# An antibody Fv at the surface of a DUF6881 protein

The starting design was an antibody Fv set against a DUF6881 domain-containing protein from Micrococcales. All structures and binding effects here were inferred by computation, not observed.

Target sequence: MISYLKVVWHHEFDDEPVFLFSEIEDGWEIRKVEKFRDGRSQYAGPEGSTGDTMLSETPMPSPAEIAEDPQFTLETIDTEDFDLEWRGAGGG

Starting design: VH: EVQLVESGGGLVQPGGSLRLSCAASGFTISHFRIHWVRQAPGKGLEWVAYIRPNRGSPYYADSVKGRFTISADTSKNTAYLQMNSLRAEDTAVYYCARAFRQGLIPLPVFHYWGQGTLVTVSS VL: DIQMTQSPSSLSASVGDRVTITCRASQSINNRLAWYQQKPGKAPKLLIYSADTLLSGVPSRFSGSRSGTDFTLTISSLQPEDFATYYCQQHYNRRSLTFGQGTKVEIK

Predicted starting complex, target first:
Amino acid sequence: MISYLKVVWHHEFDDEPVFLFSEIEDGWEIRKVEKFRDGRSQYAGPEGSTGDTMLSETPMPSPAEIAEDPQFTLETIDTEDFDLEWRGAGGG
Amino acid sequence: EVQLVESGGGLVQPGGSLRLSCAASGFTISHFRIHWVRQAPGKGLEWVAYIRPNRGSPYYADSVKGRFTISADTSKNTAYLQMNSLRAEDTAVYYCARAFRQGLIPLPVFHYWGQGTLVTVSS
Amino acid sequence: DIQMTQSPSSLSASVGDRVTITCRASQSINNRLAWYQQKPGKAPKLLIYSADTLLSGVPSRFSGSRSGTDFTLTISSLQPEDFATYYCQQHYNRRSLTFGQGTKVEIK
């Protein structure tokens, strides 16, 4: 089962991502895009990564767990939404 | 295998300086936050500083701000802690630690630690 | 700063005992709490993060729980290798991390 998440991370820091996009297979993150306040993006996936972006080293938290944290606002997105961000970050 | 090895500790007089090194192997430090955590003799753990090596964006505990500088050399896979204006209360074993990355965001939770290096600040 | 208050500061227990250690945050930290074990002369070892998530390879006798700002580490049946000092650490404020003062678990 593959699913896609977009998470808005609410904070005032310039050096942390403000949008996080995940492709999740059977609870594991298999691709990720981090987008920063200045609009630049970084990615991680099976063929490599940019910057300090890394795939999760543990199973992803559930949407319910994410939603309990007031730092985050989450959306379910589709494949096309994720692939747009993936290509924009330099993913192939 | 992931390893962190600290070096550079020793005896120094108050007001003196030391530079600690944290040499990493088994992973690329530019992908992780690198932290320093210290422990005074017979006391608990105290977080000191972290850096994101690929951005050079350091953060410090209030107790060391302005006196300590954390840096990294990604070509040597090594982080550094420059300690200036040392005080007796800086006496501690200094550990470097790798931040654990989990789920959506990096977690400042320390899965990998070095063995520590002792800094003694004494007249 | 987020203060983390551990209790007790020390306890004596026998092999097989159920041991509980508590940690209270001075403000809400959601589930962002980790537990570490430290033996003399060694670096701390991560046991639990996000209040109740057991790190792979940590024995199942260790468990964590949360009630509001109160967090508990439980060892269901104490083993000889569990005599150590335990620390909690909040990982909610990513720019100012704080640890509890520690709880020493001693053999009785």
């Amino acid at each position: 089962m593959i699913s896609y998440l977009k998470v808005v991370w609410h904070h005032e820091f310039d050096d942390e991502p403000v949008f996080l996009f995940s492709e999740i297979e059977d609870g594991w993150e298999i691709r990720k895009v981090e987008k920063f306040r200045d609009g630049r993006s970084q990615y991680a996936g099976p063929e490599g990564s940019t910057g300090d972006t890394m795939l999760s080293e543990t199973p992803m938290p559930s949407p319910a767990e994410i939603a309990e944290d007031p730092q985050f606002t989450l959306e379910t997105i589709d494949t096309e939404d994720f692939d747009l961000e993936w290509r924009g970050a330099g993913g192939g | 295998e992931v390893q962190l090895v600290e070096s550079g500790g020793g005896l120094v007089q108050p007001g003196g300086s030391l530079r600690l090194s944290c040499a990493a192997s088994g992973f690329t430090i530019s992908h992780f936050r690198i932290h320093w955590v210290r422990q005074a003799p017979g006391k608990g753990l105290e977080w000191v500083a972290y850096i994101r090596p690929n951005r050079g964006s350091p953060y410090y505990a209030d107790s060391v701000k302005g006196r300590f500088t954390i840096s990294a050399d990604t070509s040597k896979n090594t982080a550094y802690l420059q300690m200036n204006s040392l005080r007796a209360e800086d006496t501690a074993v200094y550990y470097c630690a790798r931040a654990f990355r989990q789920g959506l965001i990096p977690l400042p939770v320390f899965h990998y630690w070095g063995q520590g290096t002792l800094v003694t600040v004494s007249s | 700063d987020i203060q983390m208050t551990q209790s007790p500061s020390s306890l004596s227990a026998s092999v097989g005992d159920r041991v509980t250690i508590t940690c209270r945050a001075s403000q809400s930290i959601n589930n962002r709490l980790a537990w570490y074990q430290q033996k003399p002369g060694k670096a701390p070892k991560l046991l639990i993060y996000s209040a109740d998530t057991l790190l792979s390879g940590v024995p199942s006798r260790f468990s964590g729980s949360r009630s509001g700002t109160d967090f508990t580490l439980t060892i269901s049946s104490l083993q000889p290798e569990d005599f150590a000092t335990y620390y909690c650490q909040q990982h909610y404020n990513r720019r100012s991390l704080t640890f509890g003062q520690g709880t020493k678990v001693e053999i009785k």

Binder residues are labelled heavy or light, and unlabelled residues belong to the target. Numbering runs sequentially along each chain.

At the tip of CDR-H3, heavy L104 and heavy I105 rested on a hydrophobic patch formed by target V7, W9, M60, I66 and F72. Around it, arginines paired with target acids: heavy R52 with E16 and D52, heavy R33 and light R94 with E16, light R95 with D15, heavy R98 with E57, and light R32 with D69.

## CDR-H3 and the surrounding loops

From what the model said, the first trial, heavy R101Y + light R95P, likely had little effect on binding. The tyrosine replaced a salt bridge to target E34 with a hydrogen bond, removed a positive charge near K32 and hydrogen-bonded to E57 through its backbone. The proline gave up contact with F13 and D15. Gains and losses may have cancelled, and neither mutation was kept.

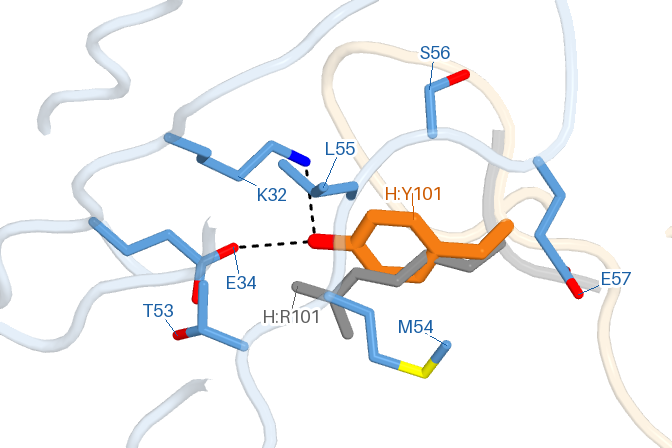
Heavy R101Y near target K32, E34, M54 and E57, with the old side chain gray, the new one orange and target residues blue. Only one of the repeated predictions is pictured each time, with dashes for its possible hydrogen bonds; a bond that most other predictions lack is treated as absent in the text.

With heavy F100L in place, the binder was predicted to roughly match the running best. The phenylalanine had leaned on target T58, whereas leucine only grazed E57. The ring seemed dispensable, but the starting design stayed.

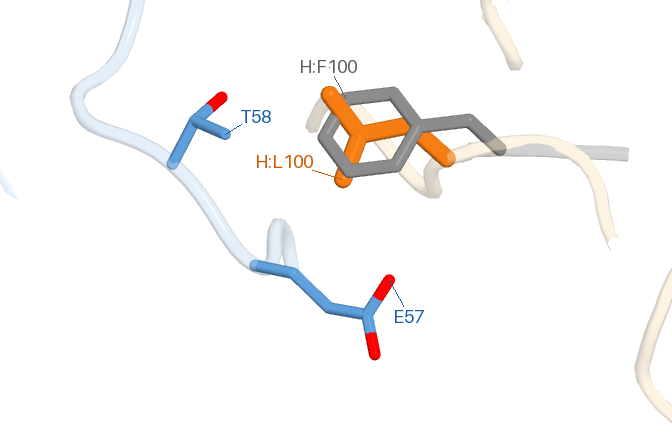
Heavy F100L beside target E57 and T58.

For heavy R52L + heavy R98H + light N30K, predicted binding deteriorated relative to the running best. The variant could not be placed reliably, so its contacts were unknown. Removing arginines that had paired with target E16, D52 and E57 was a plausible cause, though no single mutation could be blamed. All were dropped.

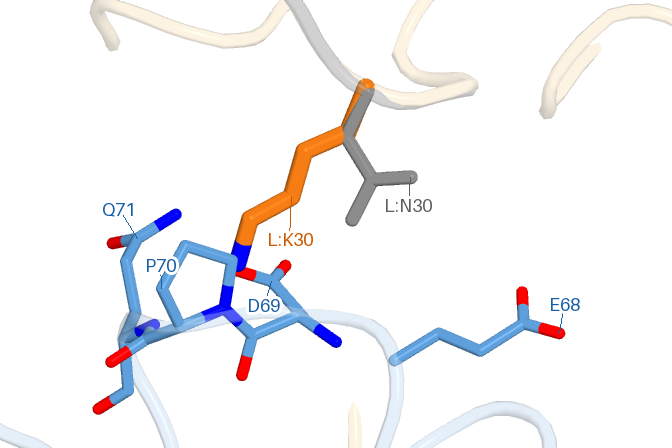
Light N30K near target E68, D69 and P70, with the variant laid onto the earlier design's pose.

The binder carrying heavy F100L + heavy Q102I outperformed the running best in modelled binding, and replaced it. Leucine now lay against target E57 and T58, while isoleucine only brushed S56 and T58, where glutamine had packed against T58. Elsewhere, heavy R52 gained a salt bridge to D15, and the heavy L104 backbone a hydrogen bond to K32. Since the leucine alone had been neutral, the isoleucine appeared to matter, perhaps by changing how the loop settled.

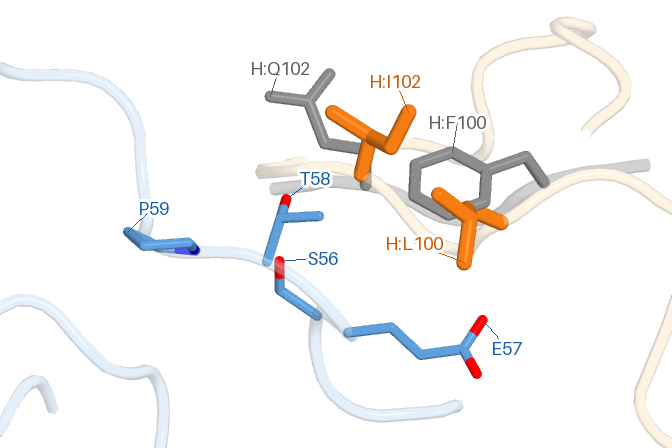
Heavy F100L + heavy Q102I along target S56, E57, T58 and P59.

With heavy R55Y + heavy R101A + light R94N applied, binding was predicted to be maintained. Heavy Y55 touched target G51, giving up a salt bridge to D52 but also a like charge near R40. Light N94 lost W9 and held E16 by a hydrogen bond instead of a salt bridge. Heavy A101 kept the arginine's packing against M54 and E57 and its backbone bonds to E57, suggesting that these needed no long side chain. The set was not kept.

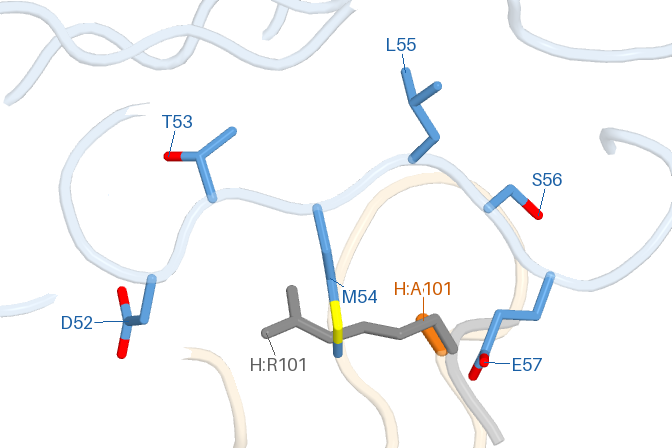
Heavy R101A beside the target stretch from D52 to E57.

According to the model, heavy R101Y alone likely diminished binding, and it was set aside. Tyrosine made the same contacts with target M54 and E57 as arginine, so the local picture offered no explanation. Farther off, heavy H31 lost M54, and heavy R52 lost its D15 salt bridge while gaining packing against D52.

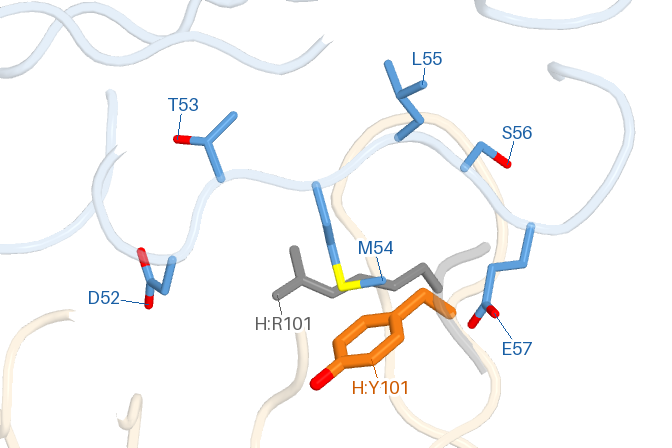
Heavy R101Y with target D52, M54 and E57.

With heavy R101Y + light N30F in place, the binder was predicted to outperform the running best, and both mutations were carried forward. Light N30 had only skimmed the target, but phenylalanine settled against E65, E68 and D69. Light N31 gained a hydrogen bond to E65, and heavy Y101 one to the D52 backbone. The contrast with the previous trial pointed to light N30F, whose ring may have covered the nonpolar stems of those acidic side chains.

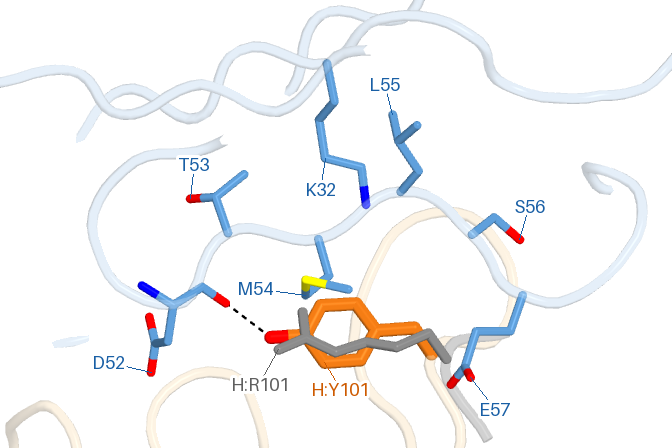
Heavy R101Y among target K32, D52, M54 and E57.

## The rim of the hydrophobic patch

For heavy I29F + heavy L107Y + light R94Y, computed binding improved, giving a new running best. Light R94 had rested on target W9; tyrosine also reached F13 and E16, hydrogen-bonding to the latter. Heavy Y107 faintly touched D69, Q71 and F72, where leucine had made no lasting contact, and heavy position 29 made none before or after. The light-chain tyrosine showed the clearest new contacts, but its share of the gain was not isolated.

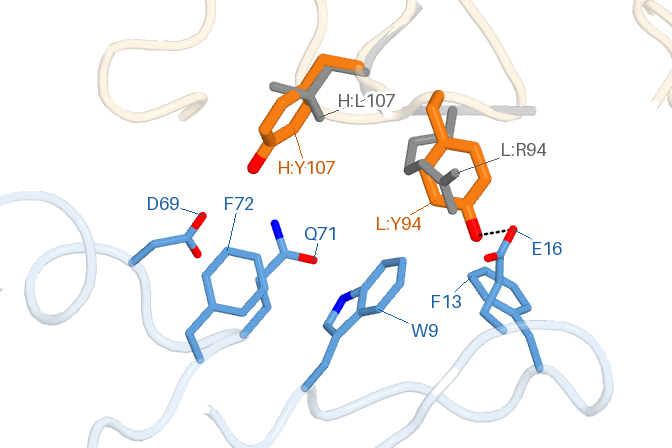
Light R94Y + heavy L107Y with target W9, F13, E16, D69, Q71 and F72.

The binder carrying heavy H31N + light R32Y roughly matched the running best in predicted binding, and was not adopted. Asparagine kept target M54 but lost the histidine's hold on G51 and D52. Tyrosine exchanged salt bridges to E65 and D69 for packing and a hydrogen bond with D69, which may have compensated.

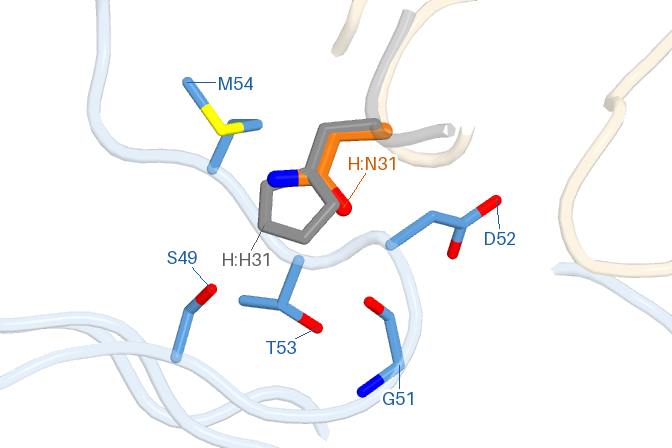
Heavy H31N near target G51, D52 and M54.

With only light R32Y applied, modelled binding was again maintained. The same exchange occurred, suggesting that a polar ring against target D69 could stand in for charge pairing here. The arginine stayed.

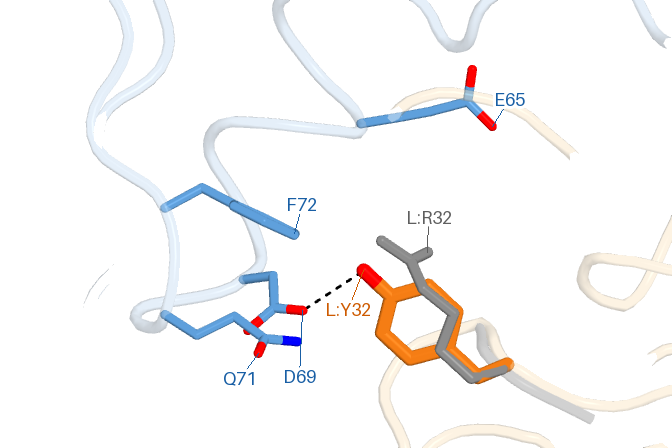
Light R32Y beside target E65, D69, Q71 and F72.

## The target loops around D15 and D52

The model indicated that heavy R52H + light R95H likely diminished binding. Both arginines had formed salt bridges with target D15 and E16, and heavy R52 with D52 too. The histidines, shorter and mostly uncharged, merely packed against D52 and F13. Heavy R55 picked up salt bridges to E16 and E34, apparently too little to make up the loss, and the pair was dropped.

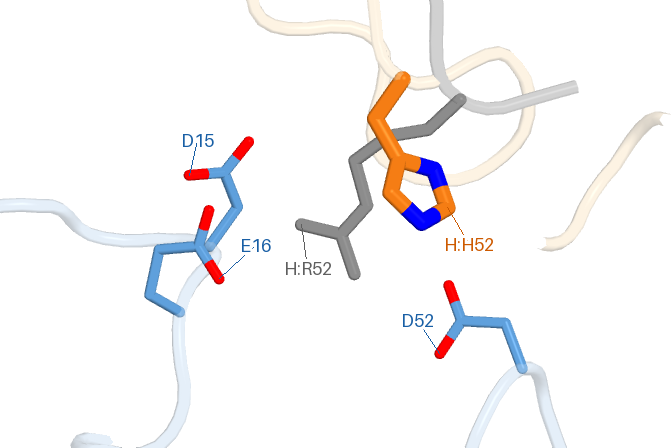
Heavy R52H with target D15, E16 and D52.

With heavy H31V + light Y49T in place, the binder was expected to match the running best, which stayed. Valine kept target D52 but lost M54 and the hydrogen bond to the G51 backbone. Threonine, in the framework, lost the tyrosine's contact with T58. These contacts seemed to contribute little.

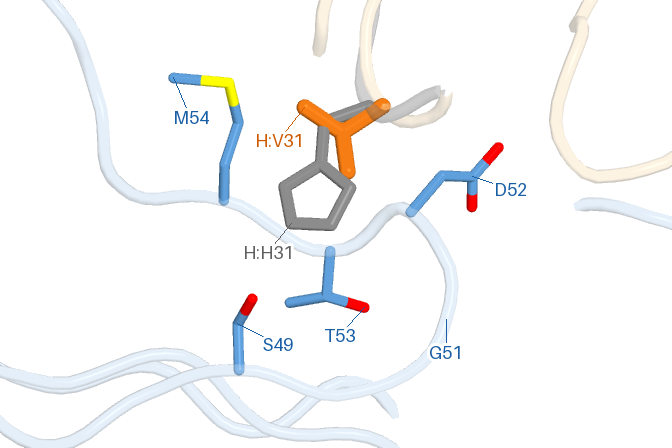
Heavy H31V near target G51, D52 and M54.

## The light-chain loops and CDR-H2

For light F30D, predicted binding deteriorated relative to the running best. A ring lying against target E68, D69 and P70 became a negative charge beside E68 and D69, and light R66 lost its salt bridge to E68. Repulsion and lost packing probably both contributed, and phenylalanine was retained.

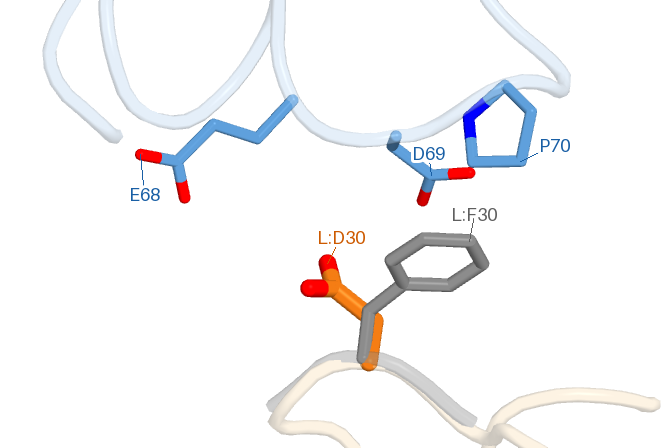
Light F30D beside target E68, D69 and P70.

The binder carrying light Y94L outperformed the running best in computed binding, and took its place. Leucine kept only target W9, giving up F13 and E16. Elsewhere, heavy Y101 gained a hydrogen bond to K32 and heavy I102 settled onto T58, while heavy H31 lost G51, D52 and M54. The contacts did not clearly explain the gain, though a smaller side chain may have let CDR-H3 seat better.

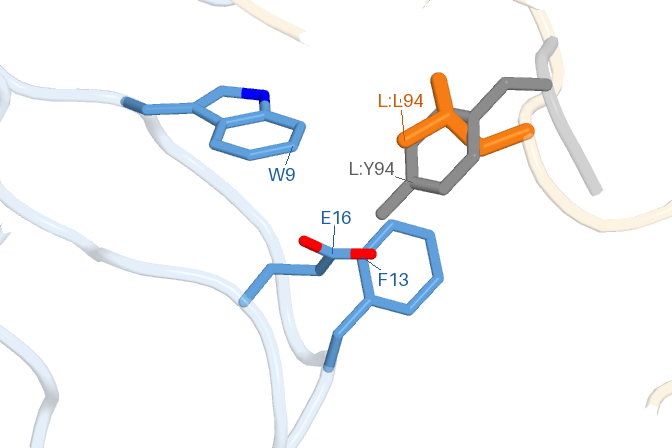
Light Y94L with target W9, F13 and E16.

With heavy R52K + light R95L applied, binding was predicted to be reduced, and neither was kept. Lysine preserved the salt bridges to target D15 and E16 but missed D52, which arginine's broader charged group had reached. Leucine kept F13 but could not pair with D15 or E16. Lost charge pairing was the likely cause, at either position or both.

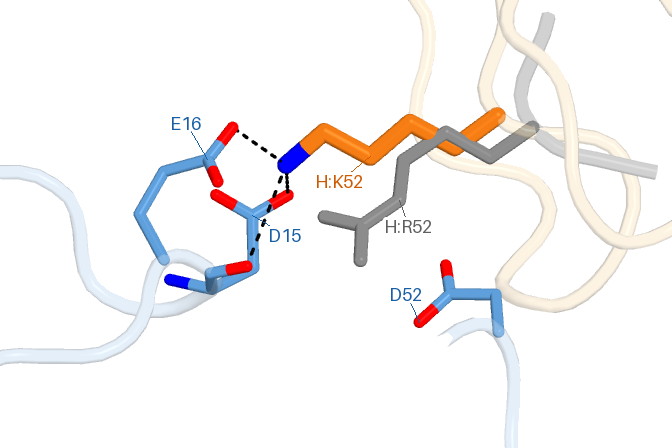
Heavy R52K with target D15, E16 and D52.

## The whole interface

The overall best design carried heavy I29F + F100L + R101Y + Q102I + L107Y and light N30F + R94L. It was predicted to bind far better than the start.

Final design: VH: EVQLVESGGGLVQPGGSLRLSCAASGFTFSHFRIHWVRQAPGKGLEWVAYIRPNRGSPYYADSVKGRFTISADTSKNTAYLQMNSLRAEDTAVYYCARALYIGLIPYPVFHYWGQGTLVTVSS VL: DIQMTQSPSSLSASVGDRVTITCRASQSIFNRLAWYQQKPGKAPKLLIYSADTLLSGVPSRFSGSRSGTDFTLTISSLQPEDFATYYCQQHYNLRSLTFGQGTKVEIK

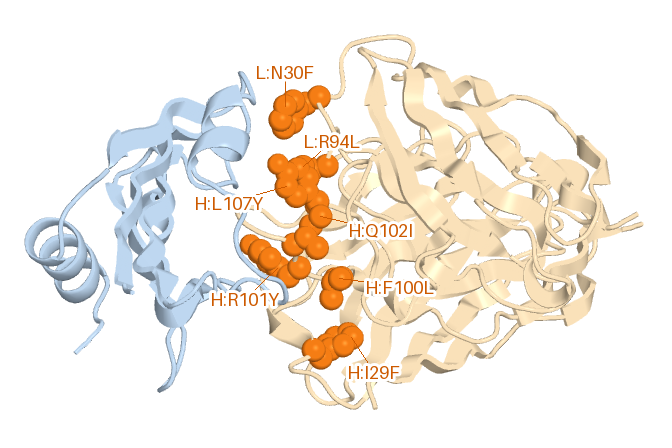
The final complex, with the target pale blue, the binder pale orange and side chains that differ from the start as orange spheres.

The predictions favored a hydrophobic center ringed by positive charge. Heavy L104 and heavy I105 covered the patch around target F72, although neither was varied. Heavy L100 and heavy I102 worked as an aliphatic pair beside E57 and T58, while heavy position 101 held E57 through its backbone, with no clear advantage for tyrosine itself. Light position 30 did best with phenylalanine, and light position 94 with leucine against W9.

Arginine was favored at heavy 52 and light 95, facing the acidic cluster of D15, E16 and D52, though neither was tested alone. Heavy R33 and heavy R98 supplied further salt bridges, while heavy 31 and light 32 were more forgiving. The predictions argued against placing an acid beside target E68 and D69, and against stripping the arginines from that acidic cluster together.